# A minibinder against an AIG2-like domain

The target is a gamma-glutamylcyclotransferase AIG2-like domain-containing protein from Bacteroidota.

Target sequence: MKDLQSMPALIIYGSLAPGESNHSVMDSIKGEWQKAIIKGKLEEGGWGSSLGYHGFILMPKDQAETINCYVLFSDDLTANWDYLDEFEGDGYTRIQTEYELENGEKGTGFIYALKQ

Starting binder: MSLAEFVRMAVEYGRENPVGGRFIEILDRFFHEGLEEYKPYMSEEEYEELKRLVEEALAELARMFQP

Co-folded model of the target and the binder:
Amino acid sequence: MKDLQSMPALIIYGSLAPGESNHSVMDSIKGEWQKAIIKGKLEEGGWGSSLGYHGFILMPKDQAETINCYVLFSDDLTANWDYLDEFEGDGYTRIQTEYELENGEKGTGFIYALKQ
Amino acid sequence: MSLAEFVRMAVEYGRENPVGGRFIEILDRFFHEGLEEYKPYMSEEEYEELKRLVEEALAELARMFQP
């Protein structure tokens, strides 16, 4: 088994996940999907007209909630960050946060967080 | 109404195709610009009904999308 910690990682907590409505966006990005958790909060943010976006925000540890997610481990991510950034749009920013896999392994991956 | 038809088509597209934040941003701008451009040519009732339709459509699309 390849060491997943040596690969670029994207944390996916919504519609890009396996079985979700936007998953096909990820079809051209080959990699290993693993279930995980992250710590933070899912919140609705408003910006622009009447539009409210939903997304992850970082929280202090004593305020953070456990969020179920996936991590996509993929060497293809480096070539596709611009594509993914354009898909997500200006309401999100790509930051890093810690994840924990089902086997207890922890790592750091990129996540699209709600701009504040 | 032509704008109303585009709004319905956008929602139908989003139900059958990937929808991301960039797409919603473009629609938000386009629909709201259209509403304001044609506001002087509508009754207040016609404007408010179309605005409600636009806002409901954008909200539906936004609910389909989360990273």

The binding site is made largely of loops. On the target it includes Y13 to L16, S21 to V25, L51 to H54, the acidic stretch from E86 to Y92, and Y112. The 67-residue binder meets it with helix 2, the loop before that helix, helix 3 and a short C-terminal tail.

Every structure and binding outcome described here comes from prediction, and none has been measured. Each mutant is made from the best design so far and compared with it. Changes always refer to binder residues.

## Helix 2 and its neighbours

The first mutant is G21R/I24E/M64H, and predicted binding is greatly reduced. In the starting design, binder G21 makes backbone hydrogen bonds with target F87 and E88, binder I24 lies against target Y53, and the backbone of binder M64 bonds to target S21. The mutant cannot be placed reliably on the target. Arginine may crowd a close backbone approach, and glutamate may suit an aromatic neighbour poorly, but no one change can be singled out. The starting design is kept.

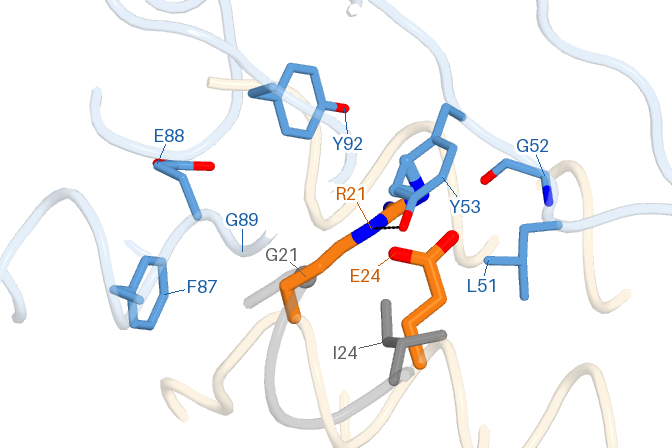
G21R and I24E near target Y53, F87 and E88, with old side chains in gray, new ones in orange and target residues in blue. These views use one predicted model apiece and draw its polar contacts as dashes; the text follows the consensus of the predictions, so the two can differ.

With H32F, further along helix 2, predicted binding is essentially unchanged. The histidine rests on target S49, whereas the phenylalanine only grazes target S50. This edge of the interface seems to contribute little with either ring, and H32 stays.

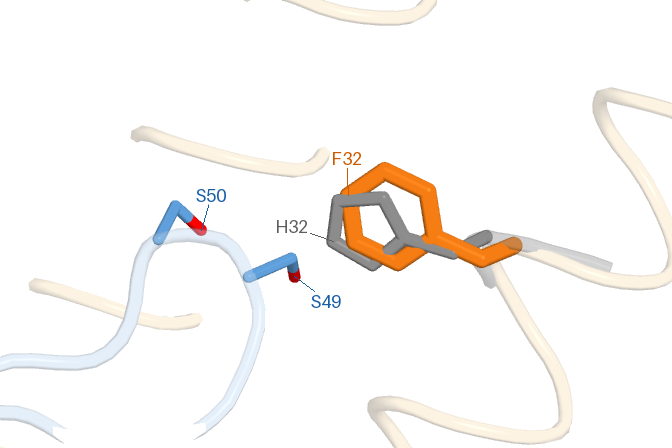
H32F beside target S49 and S50.

E25G makes the modelled interaction weaker. Binder E25, in helix 2, lies against target W47, G89 and D90 and hydrogen-bonds to the backbone of D90, despite their like charges. Glycine gives all this up for a backbone bond to target Y53. Binder D28 gains contact with target L51, but binder R22 loses its salt bridge to target D90. The glutamate's bond to the loop appears to be worth the charge repulsion, and it is retained.

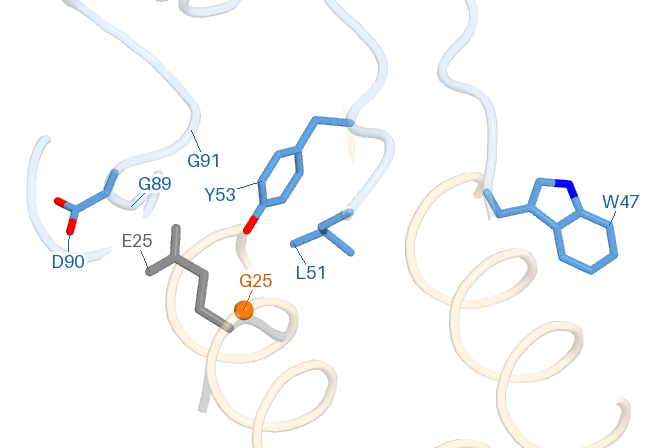
E25G with target W47, Y53 and G89 to G91.

## Helix 3 and the tail

F65H, at the end of helix 3, improves predicted binding. The phenylalanine sits against target F87, E88 and Y92. The histidine takes different partners: it lies on target N22, hydrogen-bonds to target S21 and N22, and bonds through its backbone to target S15. The tail adjusts too, with binder Q66 gaining a bond to the backbone of target G55 and binder P67 losing one to target Y13.

Histidine is a flat ring that can also donate and accept hydrogen bonds, which probably explains why it suits these polar neighbours. This mutant becomes the best design so far.

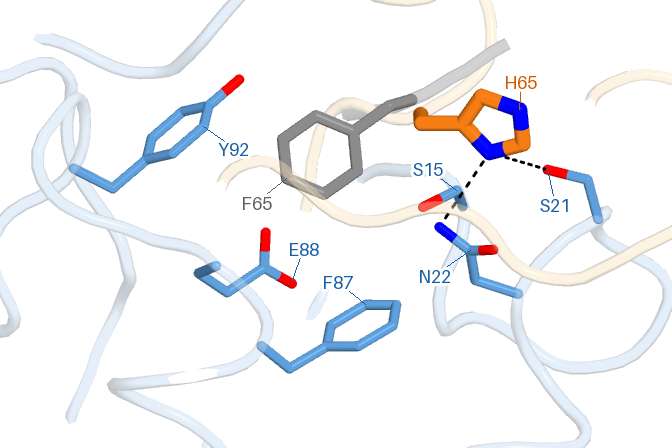
F65H among target S15, S21, N22, F87, E88 and Y92.

Predicted binding stays about level with L58I, also in helix 3. Leucine rests on target L51, while isoleucine only brushes it. Loosening this hydrophobic contact seems to cost little, and the change is not adopted.

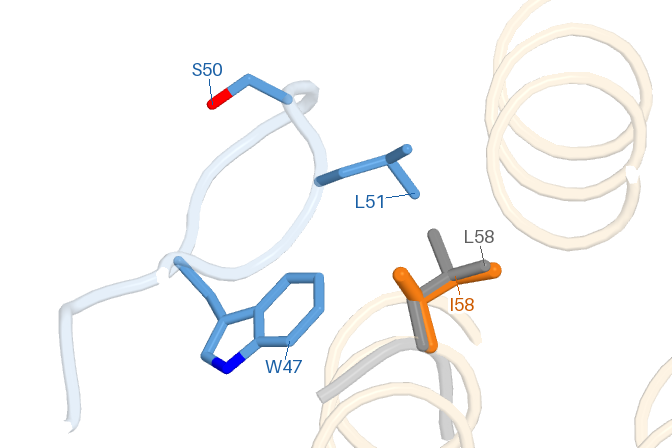
L58I near target W47, S50 and L51.

In R15K/H65F/Q66H, the modelled interaction gets weaker. Binder position 15, in helix 1, has no lasting contact with the target as either residue. At position 66, histidine preserves the backbone bonds to target S15 and the contact with target H54, but trades target Y13 for G14 and loses the bond to G55. Phenylalanine at 65 only skims target S15, N22 and Y92. Losing the hydrogen bonds of H65 is a plausible cause, though the other changes may share in it. None is kept.

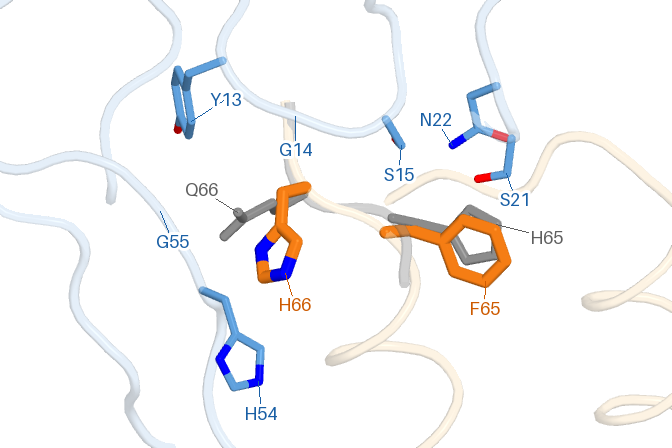
Q66H and H65F with target Y13 to S15, S21, N22, H54 and G55.

## Contacts with the target's D90 and G52 loops

E25P sharply reduces predicted binding. In the best design so far, binder E25 hydrogen-bonds to the backbone of both target D90 and G91. Proline makes neither bond and leans on target Y53 instead. Binder R22 gains a backbone bond with target E88, but loses its contact with target G89 and its salt bridge to D90. Proline also lacks the amide hydrogen that a helix uses, so distortion of helix 2 may add to the loss. E25 remains.

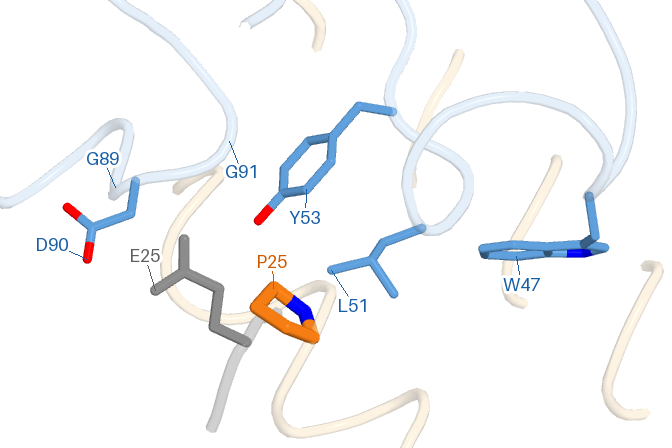
E25P near target W47, Y53 and G89 to G91.

The modelled interaction gets stronger with A62H, in helix 3. Alanine only just reaches target G52, Y53 and H54, whereas histidine settles against G52 and Y53. Glycine leaves the target's backbone exposed here, and a flat ring may cover that surface better than a methyl group can. The gain comes even though binder E25 loses contact with target W47. H62 joins H65 in the best design so far.

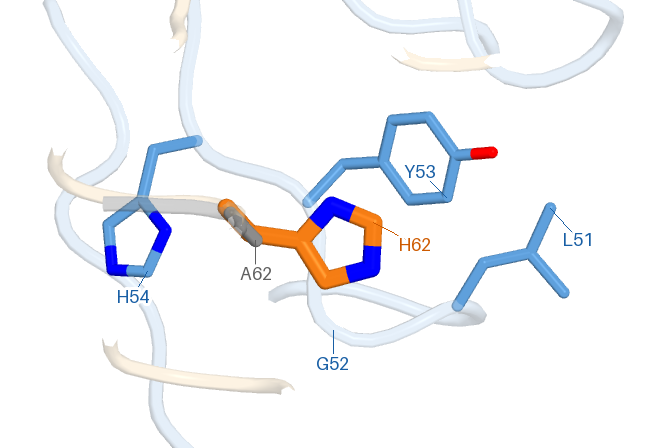
A62H beside target L51, G52, Y53 and H54.

R29E/A59K/Q66A improves predicted binding. Binder position 29, in helix 2, makes no persistent target contact before or after. In helix 3, A59 is only a light touch on target H54, while the longer K59 lies against target G52. In the tail, alanine at 66 gives up glutamine's contacts with target Y13 and G55, but holds on to target H54 and the backbone bonds with target S15.

The essential work at position 66 may therefore be done by its backbone, although this mutant cannot show which change brings the gain. All three are carried forward.

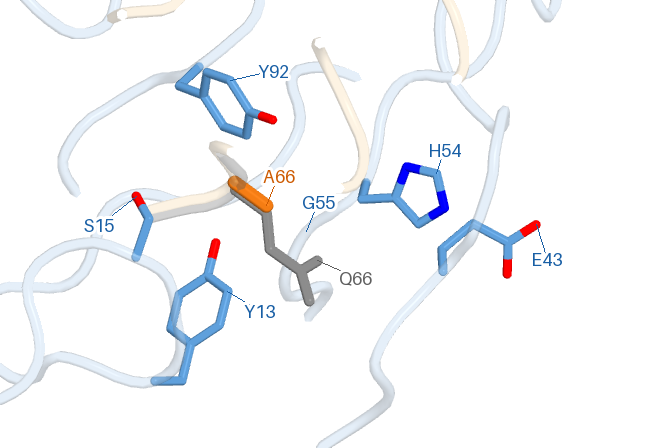
Q66A with target Y13, S15, H54, G55 and Y92.

Reverting one of them, K59A, leaves predicted binding about the same. The contact with target G52 gives way to a faint one with target H54. The lysine thus seems dispensable, which points to Q66A, R29E or both as the source of the preceding gain. The best design so far retains K59.

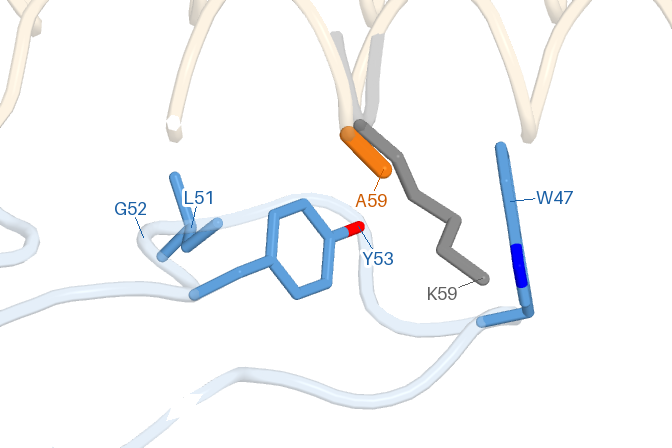
K59A near target W47, L51, G52 and Y53.

## The middle of helix 2

E25I reduces predicted binding. Isoleucine removes the like-charge pairing with target D90, but cannot hydrogen-bond to the backbone of D90 and G91, and makes only glancing contact with them and with target Y53. Binder R22 again trades its contact with target G89 for a backbone bond with E88. Its salt bridge to D90 survives, so loss of that bridge cannot explain every result at position 25. The change is dropped.

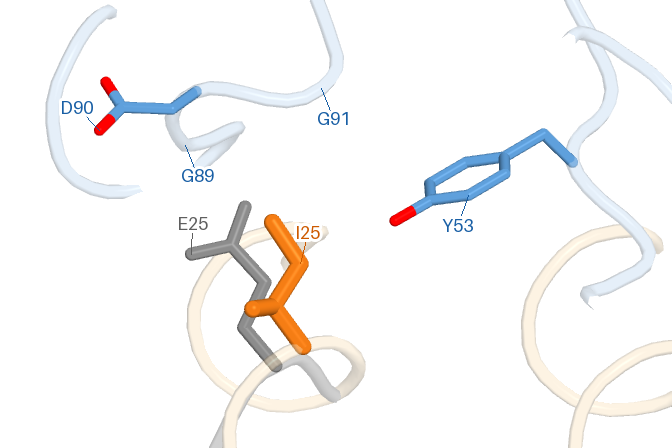
E25I with target Y53, G89, D90 and G91.

The charge reversal E25R also weakens the modelled interaction. The new arginine forms a salt bridge with target D90, but the bonds to the loop's backbone disappear. Binder R22 loses its own bridge to D90 and its contact with target G89, while gaining the backbone bond with E88.

Glycine, proline, isoleucine and arginine all lack the glutamate's hydrogen bonds to this loop. The likely lesson is that a carboxylate accepting bonds from backbone amides can matter more than matching the nearest charge. E25 stays.

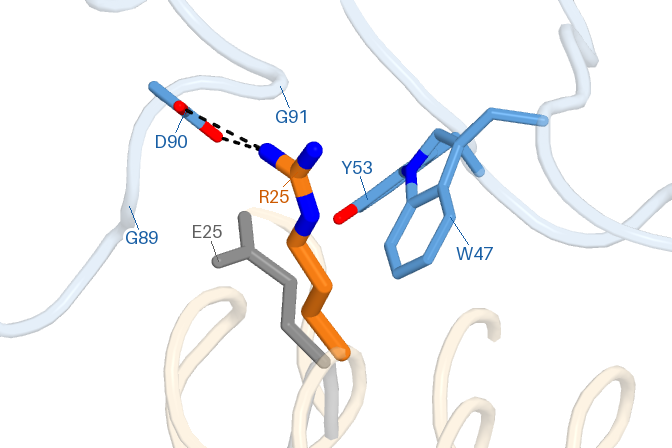
E25R near target W47, Y53 and G89 to G91.

With D28I, predicted binding falls steeply. Binder D28 has no consistent target contact in the best design so far, yet the mutant yields no trustworthy arrangement of the complex. The contacts do not explain this result. The aspartate is kept.

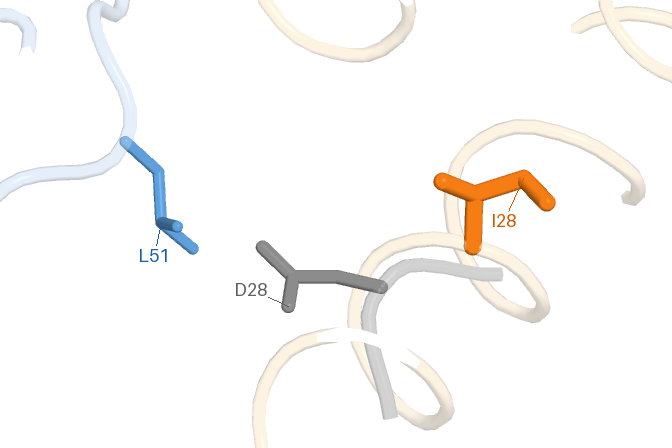
D28I beside target L51.

## The binder's C-terminal end

R63I, in helix 3, makes no real difference to predicted binding. Arginine and isoleucine both rest against target H54, which suggests that this contact relies on the carbon portion of the side chain and needs no charge. R63 is left in place.

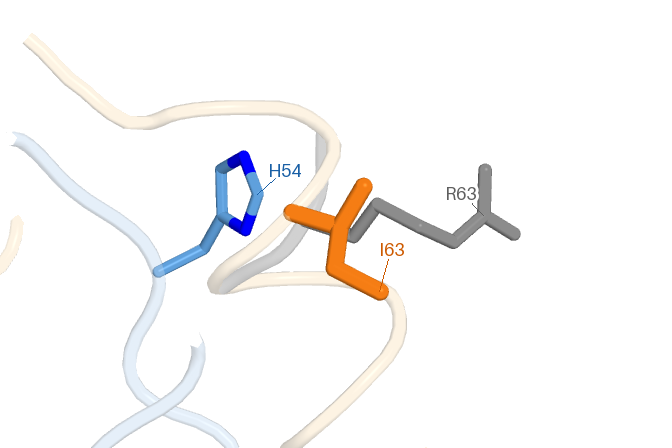
R63I beside target H54.

For K59A/H65F/A66P, the modelled interaction is far weaker. No dependable binding position emerges, so the new contacts cannot be read. K59A is tolerated alone, which directs suspicion to the other changes. Phenylalanine cannot make the side-chain bonds of binder H65 to target S21 and N22. Proline at 66 has no amide hydrogen and restricts a backbone that otherwise pairs with target S15. Either or both could be responsible, and the mutant is set aside.

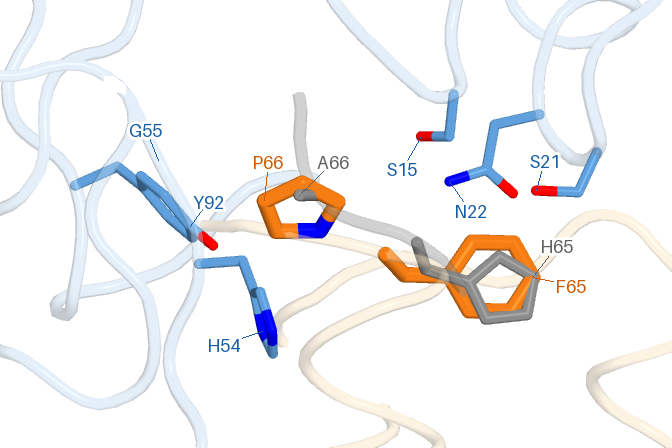
H65F and A66P, with the mutant laid onto the earlier design's pose, near target S15, S21, N22 and H54.

K59A/H62A/A66Q reduces predicted binding. Binder positions 59 and 62 both lose contact with target G52: A59 just reaches target L51, and A62 keeps only target Y53. Glutamine at 66 recovers contact with target Y13 and preserves the backbone bonds to S15, while binder P18 gains contact with target V25. These additions do not appear to compensate. The result fits the earlier gain from H62, although it does not separate that position from 66. The reversions are not adopted.

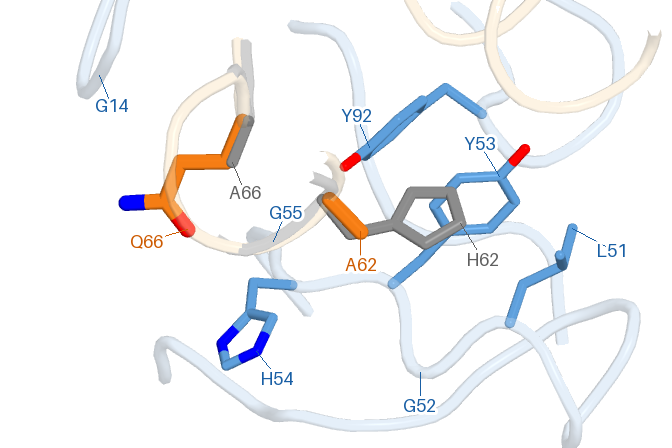
A66Q and H62A with target G14, L51 to G55 and Y92.

Predicted binding is greatly reduced in K59A/H62A/H65F. Binder A59 has no regular target partner, and A62 only grazes target G52 and H54. F65 returns to target F87, E88 and Y92, abandoning the bonds to S15, S21 and N22. Binder R63 and A66 both lose contact with target H54, while binder G21 and I24 gain contacts with target E88 and L51 respectively, suggesting that the binder shifts. Each histidine helps when introduced alone, so removing both probably accounts for much of the loss. Both are retained.

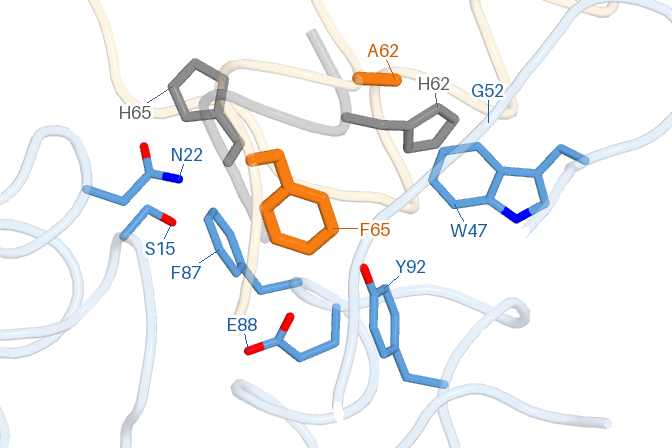
H65F and H62A near target S15, N22, G52, F87, E88 and Y92.

With M64I, in helix 3, the modelled interaction is about as strong as before. Both residues bond to target S21 through the backbone, which may be why the side chain matters little here. Binder H65 loses its packing against target N22 with no evident cost. M64 stays.

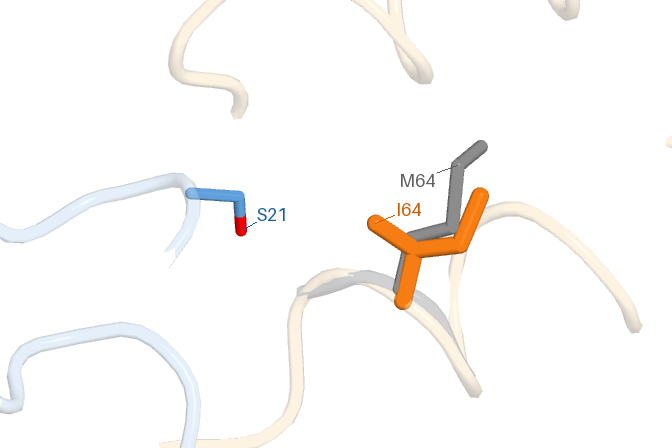
M64I beside target S21.

## The whole interface

The best design overall carries R29E/A59K/A62H/F65H/Q66A. Its predicted binding is much stronger than that of the starting design, and its interface is modelled with confidence.

Final binder: MSLAEFVRMAVEYGRENPVGGRFIEILDEFFHEGLEEYKPYMSEEEYEELKRLVEEALKELHRMHAP

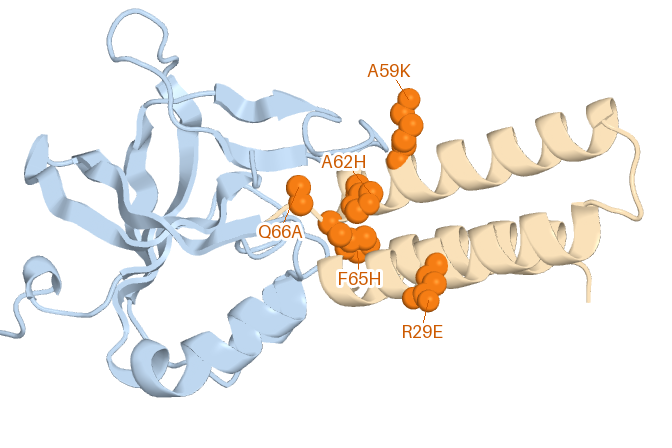
The whole final complex, with the target in pale blue, the binder in pale orange and the side chains that differ from the start as orange spheres.

Against the target's acidic stretch, the predictions favor glutamate at binder position 25, bonded to the backbone of target D90 and G91. Beside it, binder R22 bridges to target E86 and D90, and binder G21 pairs with the backbone of target F87. Neither is varied alone, so their importance is inferred mainly from their contacts.

At the binder's other end, the predictions favor histidine at 62, to cover target G52 and Y53, and histidine at 65, to bond with target S21 and N22. Alanine suffices at 66, where the backbone pairs with target S15. Binder P67, which is never varied, sits among target Y13, E88, Y92 and Y112. Binder positions 32, 58, 59, 63 and 64 tolerate the alternatives tried.

The predictions argue against replacing E25, even with an opposite charge, and against isoleucine at 28 or phenylalanine at 65. G21R, I24E, M64H and A66P call for caution, though each is seen only in combination. Overall, the modelled target favors a binder that hydrogen-bonds to its exposed loop backbones and lays compact, polar rings against them.